# A helical minibinder against an AMP-binding enzyme C-terminal domain

How can a helix grip a surface where hydrophobic side chains lie among charges, amides and exposed backbone? Covering such a patch displaces water, and polar groups that lose water need new partners. This is the problem posed by the target, an AMP-binding enzyme C-terminal domain-containing protein from Paenibacillaceae. All structures and outcomes here are computed predictions, not assay results.

Target sequence: MGCFDQDGYLYLLDRNKDMIIVNGANVYCSEVEAALSKHPLIVEIAVIGTPLPVEGEEVTAVVVLAPGSKLTIGQLQAFVQDRIAPHKIPTRMEIVESLARTSVGKIDKAAIRRPFWAGRTRMIN

Starting binder, 67 residues: SRKLRKLRGYAVRFERMAENFEEEVEEVIELIKEGKDRKEIIRNLKMLEKMEELLSKMALEMIEELQ

Computed backbone of the complex, before any changes:
Amino acid sequence: MGCFDQDGYLYLLDRNKDMIIVNGANVYCSEVEAALSKHPLIVEIAVIGTPLPVEGEEVTAVVVLAPGSKLTIGQLQAFVQDRIAPHKIPTRMEIVESLARTSVGKIDKAAIRRPFWAGRTRMIN
Amino acid sequence: SRKLRKLRGYAVRFERMAENFEEEVEEVIELIKEGKDRKEIIRNLKMLEKMEELLSKMALEMIEELQ
Repeated sequence: MGCFDQDGYLYLLDRNKDMIIVNGANVYCSEVEAALSKHPLIVEIAVIGTPLPVEGEEVTAVVVLAPGSKLTIGQLQAFVQDRIAPHKIPTRMEIVESLARTSVGKIDKAAIRRPFWAGRTRMIN
Repeated sequence: SRKLRKLRGYAVRFERMAENFEEEVEEVIELIKEGKDRKEIIRNLKMLEKMEELLSKMALEMIEELQ
């Protein structure tokens, strides 16, 4: 009994590291990043998958905004809705001061992704 | 089946977008309570209209998946 079909998906994901599976379809983070980078208030962006409460993942935009500016998830969705398909549109946005980078200066998506996947449910004492 | 699993995924995504919409509605209500400028309120209402359009598009995708 295979819990996952599942090892086949692992081989495919190895080919496309910058990819999220939503609604059984591949969402390429670079497509979403390209569309959102056109927003005048977004200075830098990393699109990642983050866990949903029960199962699966959602598209999350981690953004650095222009100094002193504000942007809500609704404003982001309204901006991008005619540029990419509905299932690719982020449902979560995280505003950060800077994006983690590797020692050679490339955006480090593993580092950015790690906090969202490590202990996403807080323990209440 | 793969179709039912895919449809469930769309439904979860639809729910997330509906939650995003509800959060923005609450923000607009607060703007009104605070007596904010009418232009700002109108701008936010126009944002909500676009988000409703997005929800409609998502529902259409779900319908297309069943056909």

The binder's first helix runs past target N23, T91 and G74, and its second past target G74, Q81 and P86. Each round makes substitutions in the running best, initially this starting binder, and is compared with it.

## The centre of the interface

Round 1 makes four substitutions: K to E at position 6, M to R at 17, E to Q at 53 and L to Y at 54. Provided these are present, the binder's predicted hold loosens. Binder M17 and L54 both rest against target I89, and neither replacement does. Q53 also loses the hydrogen bond to target Q81. Reduced hydrophobic packing plausibly contributes.

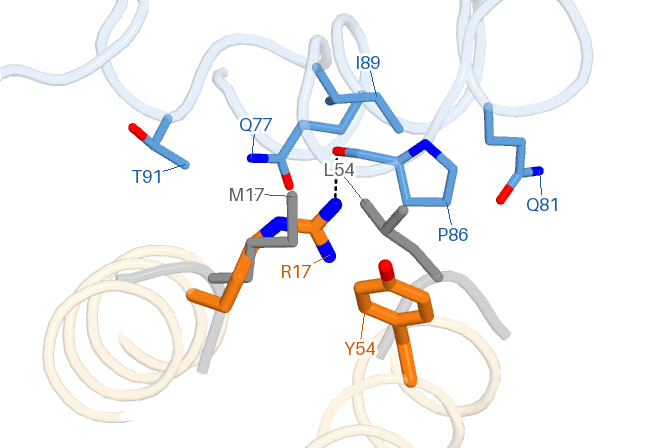
M to R at 17 and L to Y at 54 near target P86, I89 and T91, with old side chains gray, new ones orange and target residues blue. Here and below, any dashes link polar atoms that lie close in one sampled model; the discussion ignores those that don't recur across predictions.

In round 2, R to N at position 16 with E to A at 24 renders the binder far less sticky in the model. No reliable pose emerges. Binder R16 normally forms a salt bridge with target E58 and a hydrogen bond to the target T91 backbone, while E24 bonds to target T72 and the G74 backbone. The shorter, neutral replacements probably cannot reproduce these links.

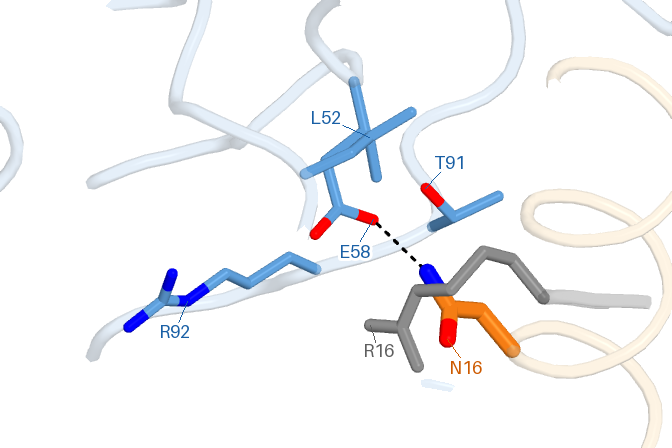
R to N at 16, with target L52, E58 and T91.

Round 3 changes R to D at position 16, M to F at 51, L to F at 54 and E to G at 61. Predicted effect on the hold: far looser. The binder's placement becomes uncertain. Aspartate would face the like-charged target E58, and the rings might crowd target G74 and Q77, but no single cause is isolated.

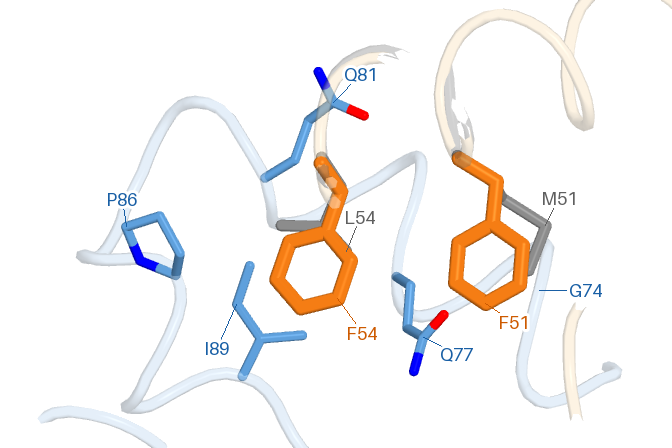
L to F at 54 and M to F at 51, laid onto the earlier pose near target G74, Q77 and I89.

Provided round 4's N to D at position 20 and E to D at 61 are present, the predicted hold loosens greatly. No dependable pose remains. Binder N20 hydrogen-bonds to target Q77 and the T91 backbone, whereas E61 merely rests on target P86. Aspartate keeps asparagine's shape but trades a hydrogen-bond donor for a charge, a likely liability here.

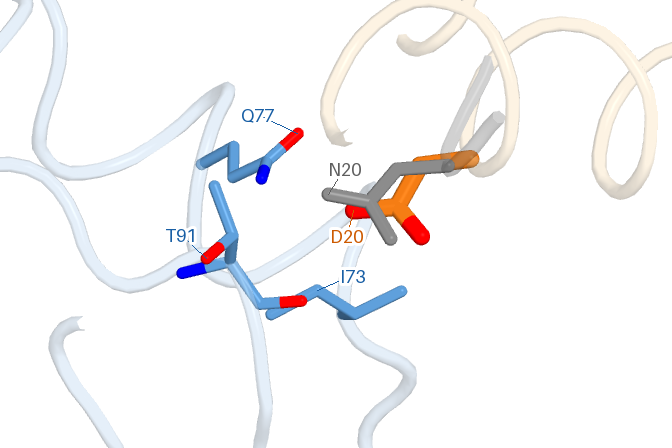
N to D at 20, laid onto the earlier pose beside target I73, Q77 and T91.

## The edges of the interface

In round 5, E to Y at position 24 with M to L at 51 makes the binder less sticky, as computed. Binder L51 extends its packing to target Q77 and A78, and Y24 lies on target G74 and Q75. However, the hydrogen bonds from position 24 vanish, as does binder N20's bond to target T91. Added packing apparently fails to compensate.

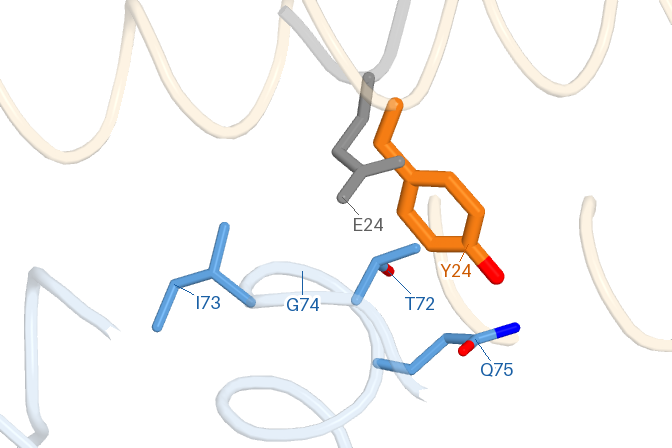
E to Y at 24, with target T72, G74 and Q75.

Round 6 changes Y to E at position 10 and E to I at 61. Expected effect on the hold: about the same. Binder position 10 gives up its packing and backbone hydrogen bond with target N23, and I61 only grazes target P86, suggesting that these outer contacts matter little. The starting binder remains the running best.

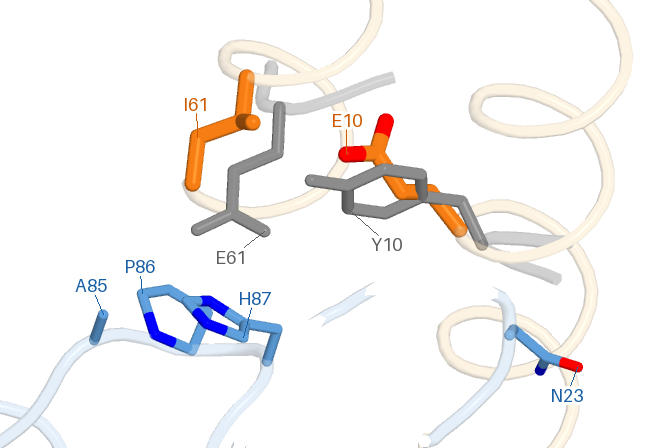
Y to E at 10 and E to I at 61, with target N23 and P86.

## Around target Q81 and I89

Provided round 7's L to I at position 54 and K to R at 57 are present, the predicted hold tightens. Binder I54 keeps target Q77 and I89 while exchanging P86 for Q81. R57 replaces lysine's salt bridge to target D82 with a hydrogen bond to the Q81 backbone. Binder R16 and E53 each lose a hydrogen bond, but a branched side chain and a longer donor may fit better together. Both substitutions carry forward.

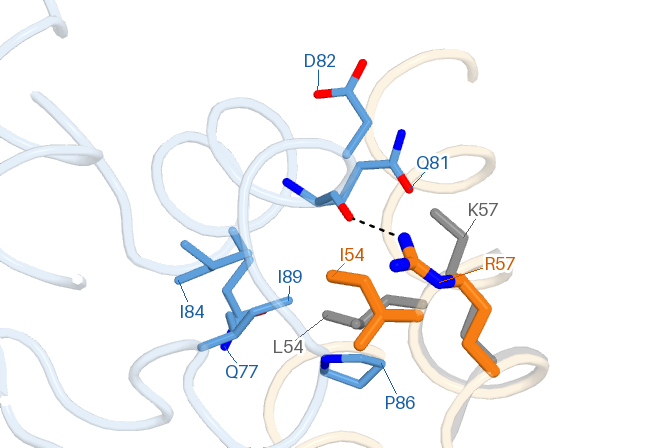
L to I at 54 and K to R at 57, with target Q77, Q81, D82 and I89.

In round 8, I to F at position 54 with R to A at 57 leaves the binder far less sticky in the prediction. Its position on the target is unresolved. Alanine cannot supply arginine's bond to target Q81, and every design with a ring at 54 has fared worse, hinting at limited room.

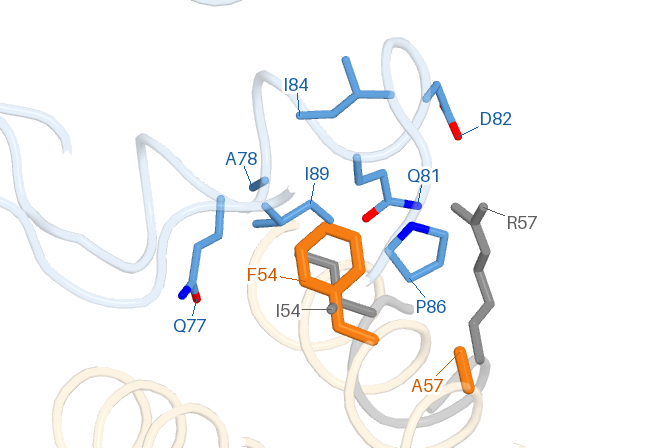
I to F at 54 and R to A at 57, with target Q81, P86 and I89.

Round 9 changes M to Y at position 17 and E to Q at 61. Modelled effect on the hold: looser. Binder Y17 retains methionine's packing and adds hydrogen bonds to the backbone of target P86 and I89, while Q61 still touches P86. These contacts do not explain the decline.

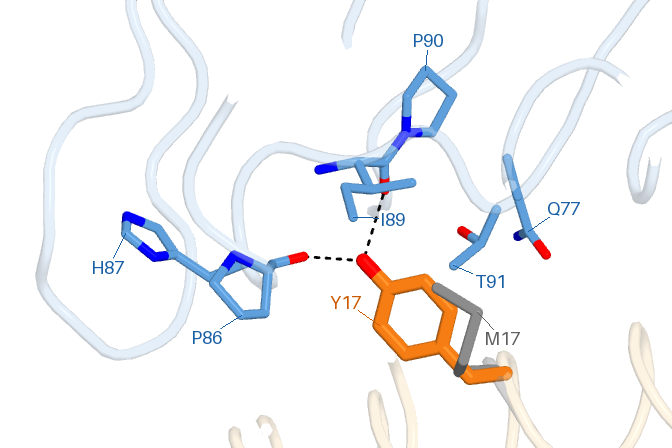
M to Y at 17, with target Q77, P86, I89 and T91.

## Along the target helix and neighbouring strands

Provided round 10's E to Y at position 24 and K to M at 50 are present, the predicted hold loosens sharply. No trustworthy pose results. Tyrosine again displaces the glutamate that bonds to target T72 and G74. The steeper fall than in round 5 may involve losing binder K50, which lies against target A78 and Q81, although other positions also differ.

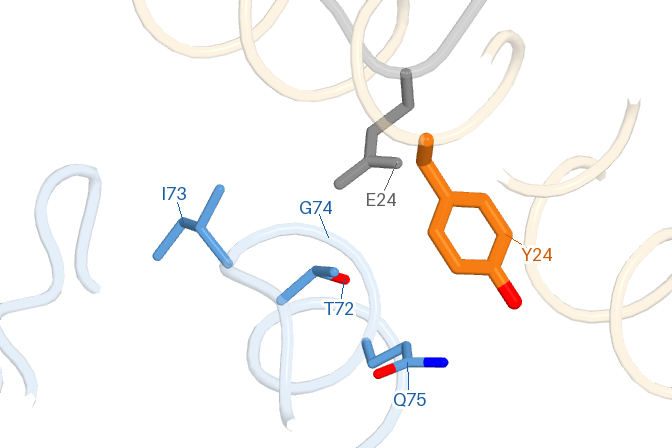
E to Y at 24, beside target T72, I73 and G74.

In round 11, G to Y at position 9, M to Q at 17, N to Y at 20 and M to L at 51 render the modelled binder less sticky. The pose shifts as binder Y9 gains contacts with target N23, L52 and G56. Q17 bonds to target Q77 but abandons I89, Y20 loses Q77, and binder R16 no longer packs on target L52 or T91. The new edge contacts seem to come at the centre's expense.

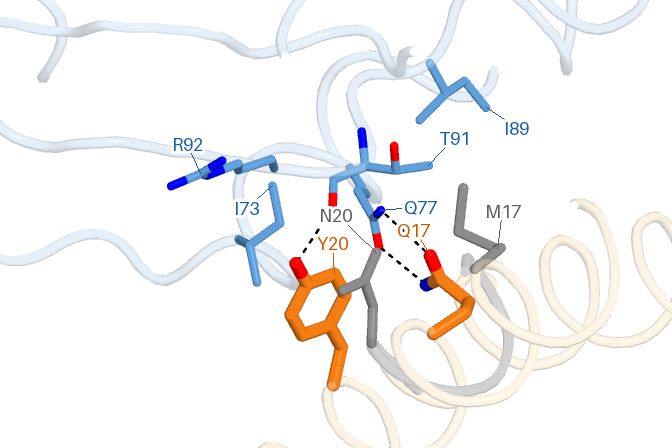
N to Y at 20 and M to Q at 17, with target I73, Q77, I89 and T91.

Round 12 changes R to N at position 13 and E to R at 27. Predicted effect on the hold: tighter. Binder N13 keeps target V22 but releases H87, and R27 reaches target T72, where glutamate had no lasting contact. Binder R16 regains its bond to the target T91 backbone, and N20 now packs on T91 too, suggesting a better-seated helix. This becomes the running best.

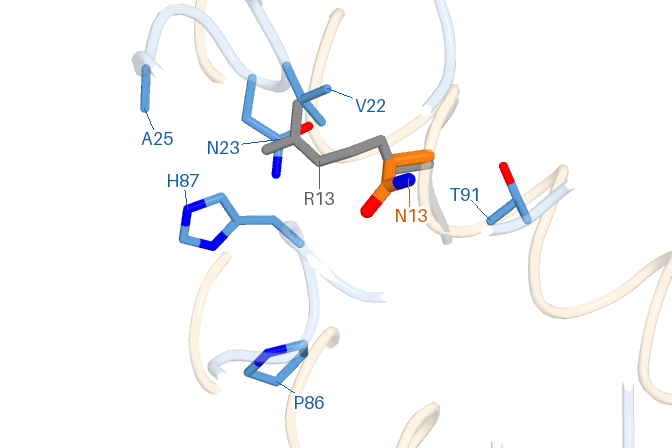
R to N at 13, with target V22 and H87.

Provided round 13's E to P at position 24 and I to M at 54 are present, the expected hold loosens greatly. No convincing pose is found. Proline removes the carboxylate that binds target T72 and G74 and may distort the helix, so methionine's fit against target I89 cannot be judged separately.

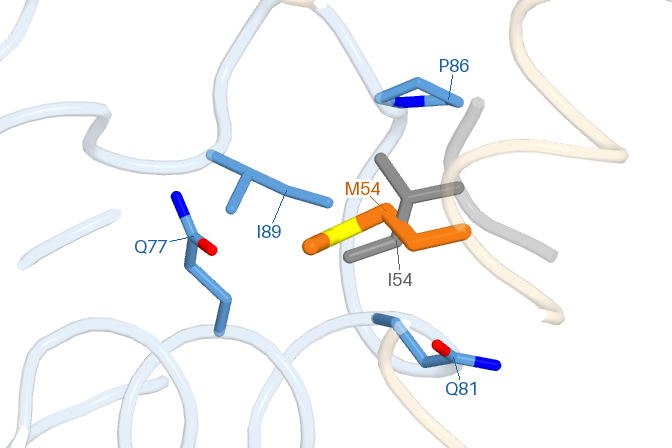
I to M at 54, with target Q77, Q81 and I89.

In round 14, N to S at position 20 with E to V at 61 makes the binder far less sticky, as modelled. Binder S20 still bonds to target Q77 but loses all packing and the T91 backbone bond. R16 loses its T91 bond too, and V61 scarcely meets target P86. Serine is probably too short to bridge helix and strand.

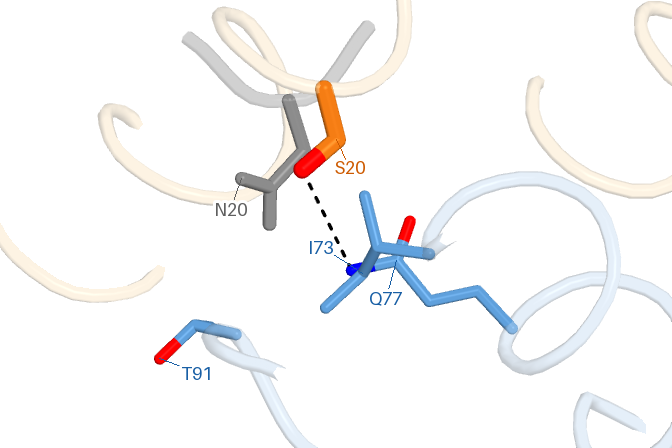
N to S at 20, with target I73, Q77 and T91.

## Near target N23 and G74

Round 15 changes G to M at position 9 and M to L at 51. Computed effect on the hold: essentially none. Binder M9 settles on target N23 and L51 adds target Q77 and A78, while binder M58 leaves target P86. These gains and losses may cancel, and neither substitution is kept.

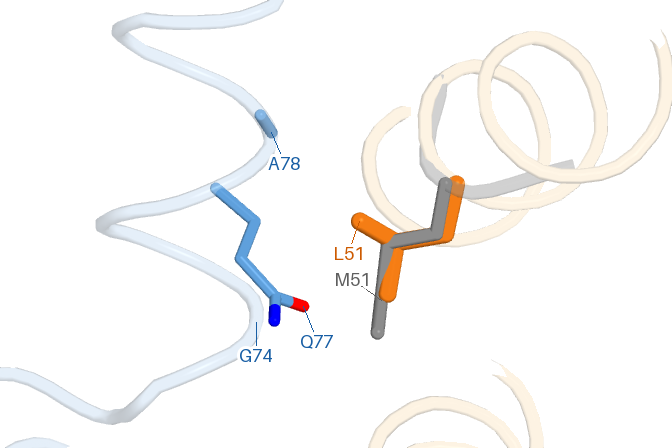
M to L at 51, with target G74, Q77 and A78.

Provided round 16's Y to M at position 10, V to I at 12, K to E at 36 and M to V at 51 are present, the predicted hold tightens. Binder M10 and V51 preserve the contacts with target N23 and G74, I12 brushes target L52 and E55, and E36 makes no stable contact. Binder R57 gains another hydrogen bond to target Q81, but the contacts single out no responsible substitution. All four are kept.

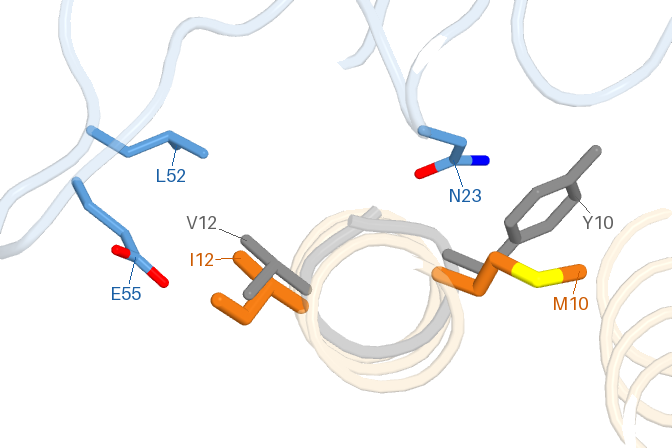
Y to M at 10 and V to I at 12, with target N23, L52 and E55.

## What the site asks of a binder

The best design combines rounds 7, 12 and 16. It has a confidently modelled interface and is predicted to bind far better than the start.

Final sequence: SRKLRKLRGMAINFERMAENFEEEVERVIELIKEGEDRKEIIRNLKMLEKVEEILSRMALEMIEELQ

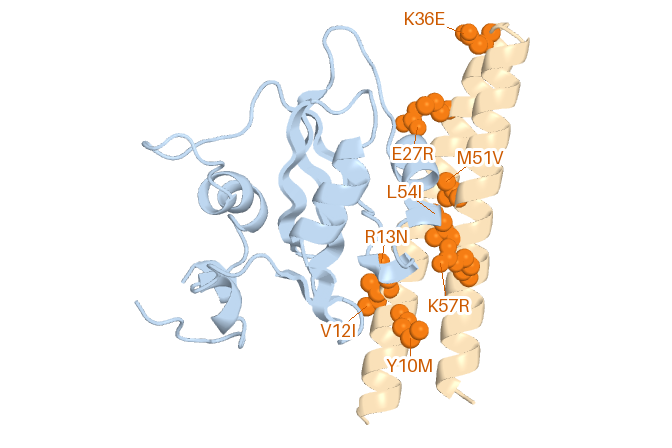
The final complex, with the target pale blue, the binder pale orange and side chains that differ from the start as orange spheres.

Because substitutions always come in groups, positional preferences are inferences. The predictions favor three polar anchors on the binder's first helix: a long cation, R16, for target E58 and T91; a neutral amide, N20, bridging target Q77 and T91; and a carboxylate, E24, for target T72 and the adjoining backbone. They also favor nonaromatic hydrophobic side chains, M17 and I54, over target I89, with a long donor, R57, beside target Q81. Binder positions 10 and 51 accept several side chains.

The predictions argue against shortening or replacing the anchors, putting polar groups at 17 or rings at 54, and trading central contacts for extra packing at the edges.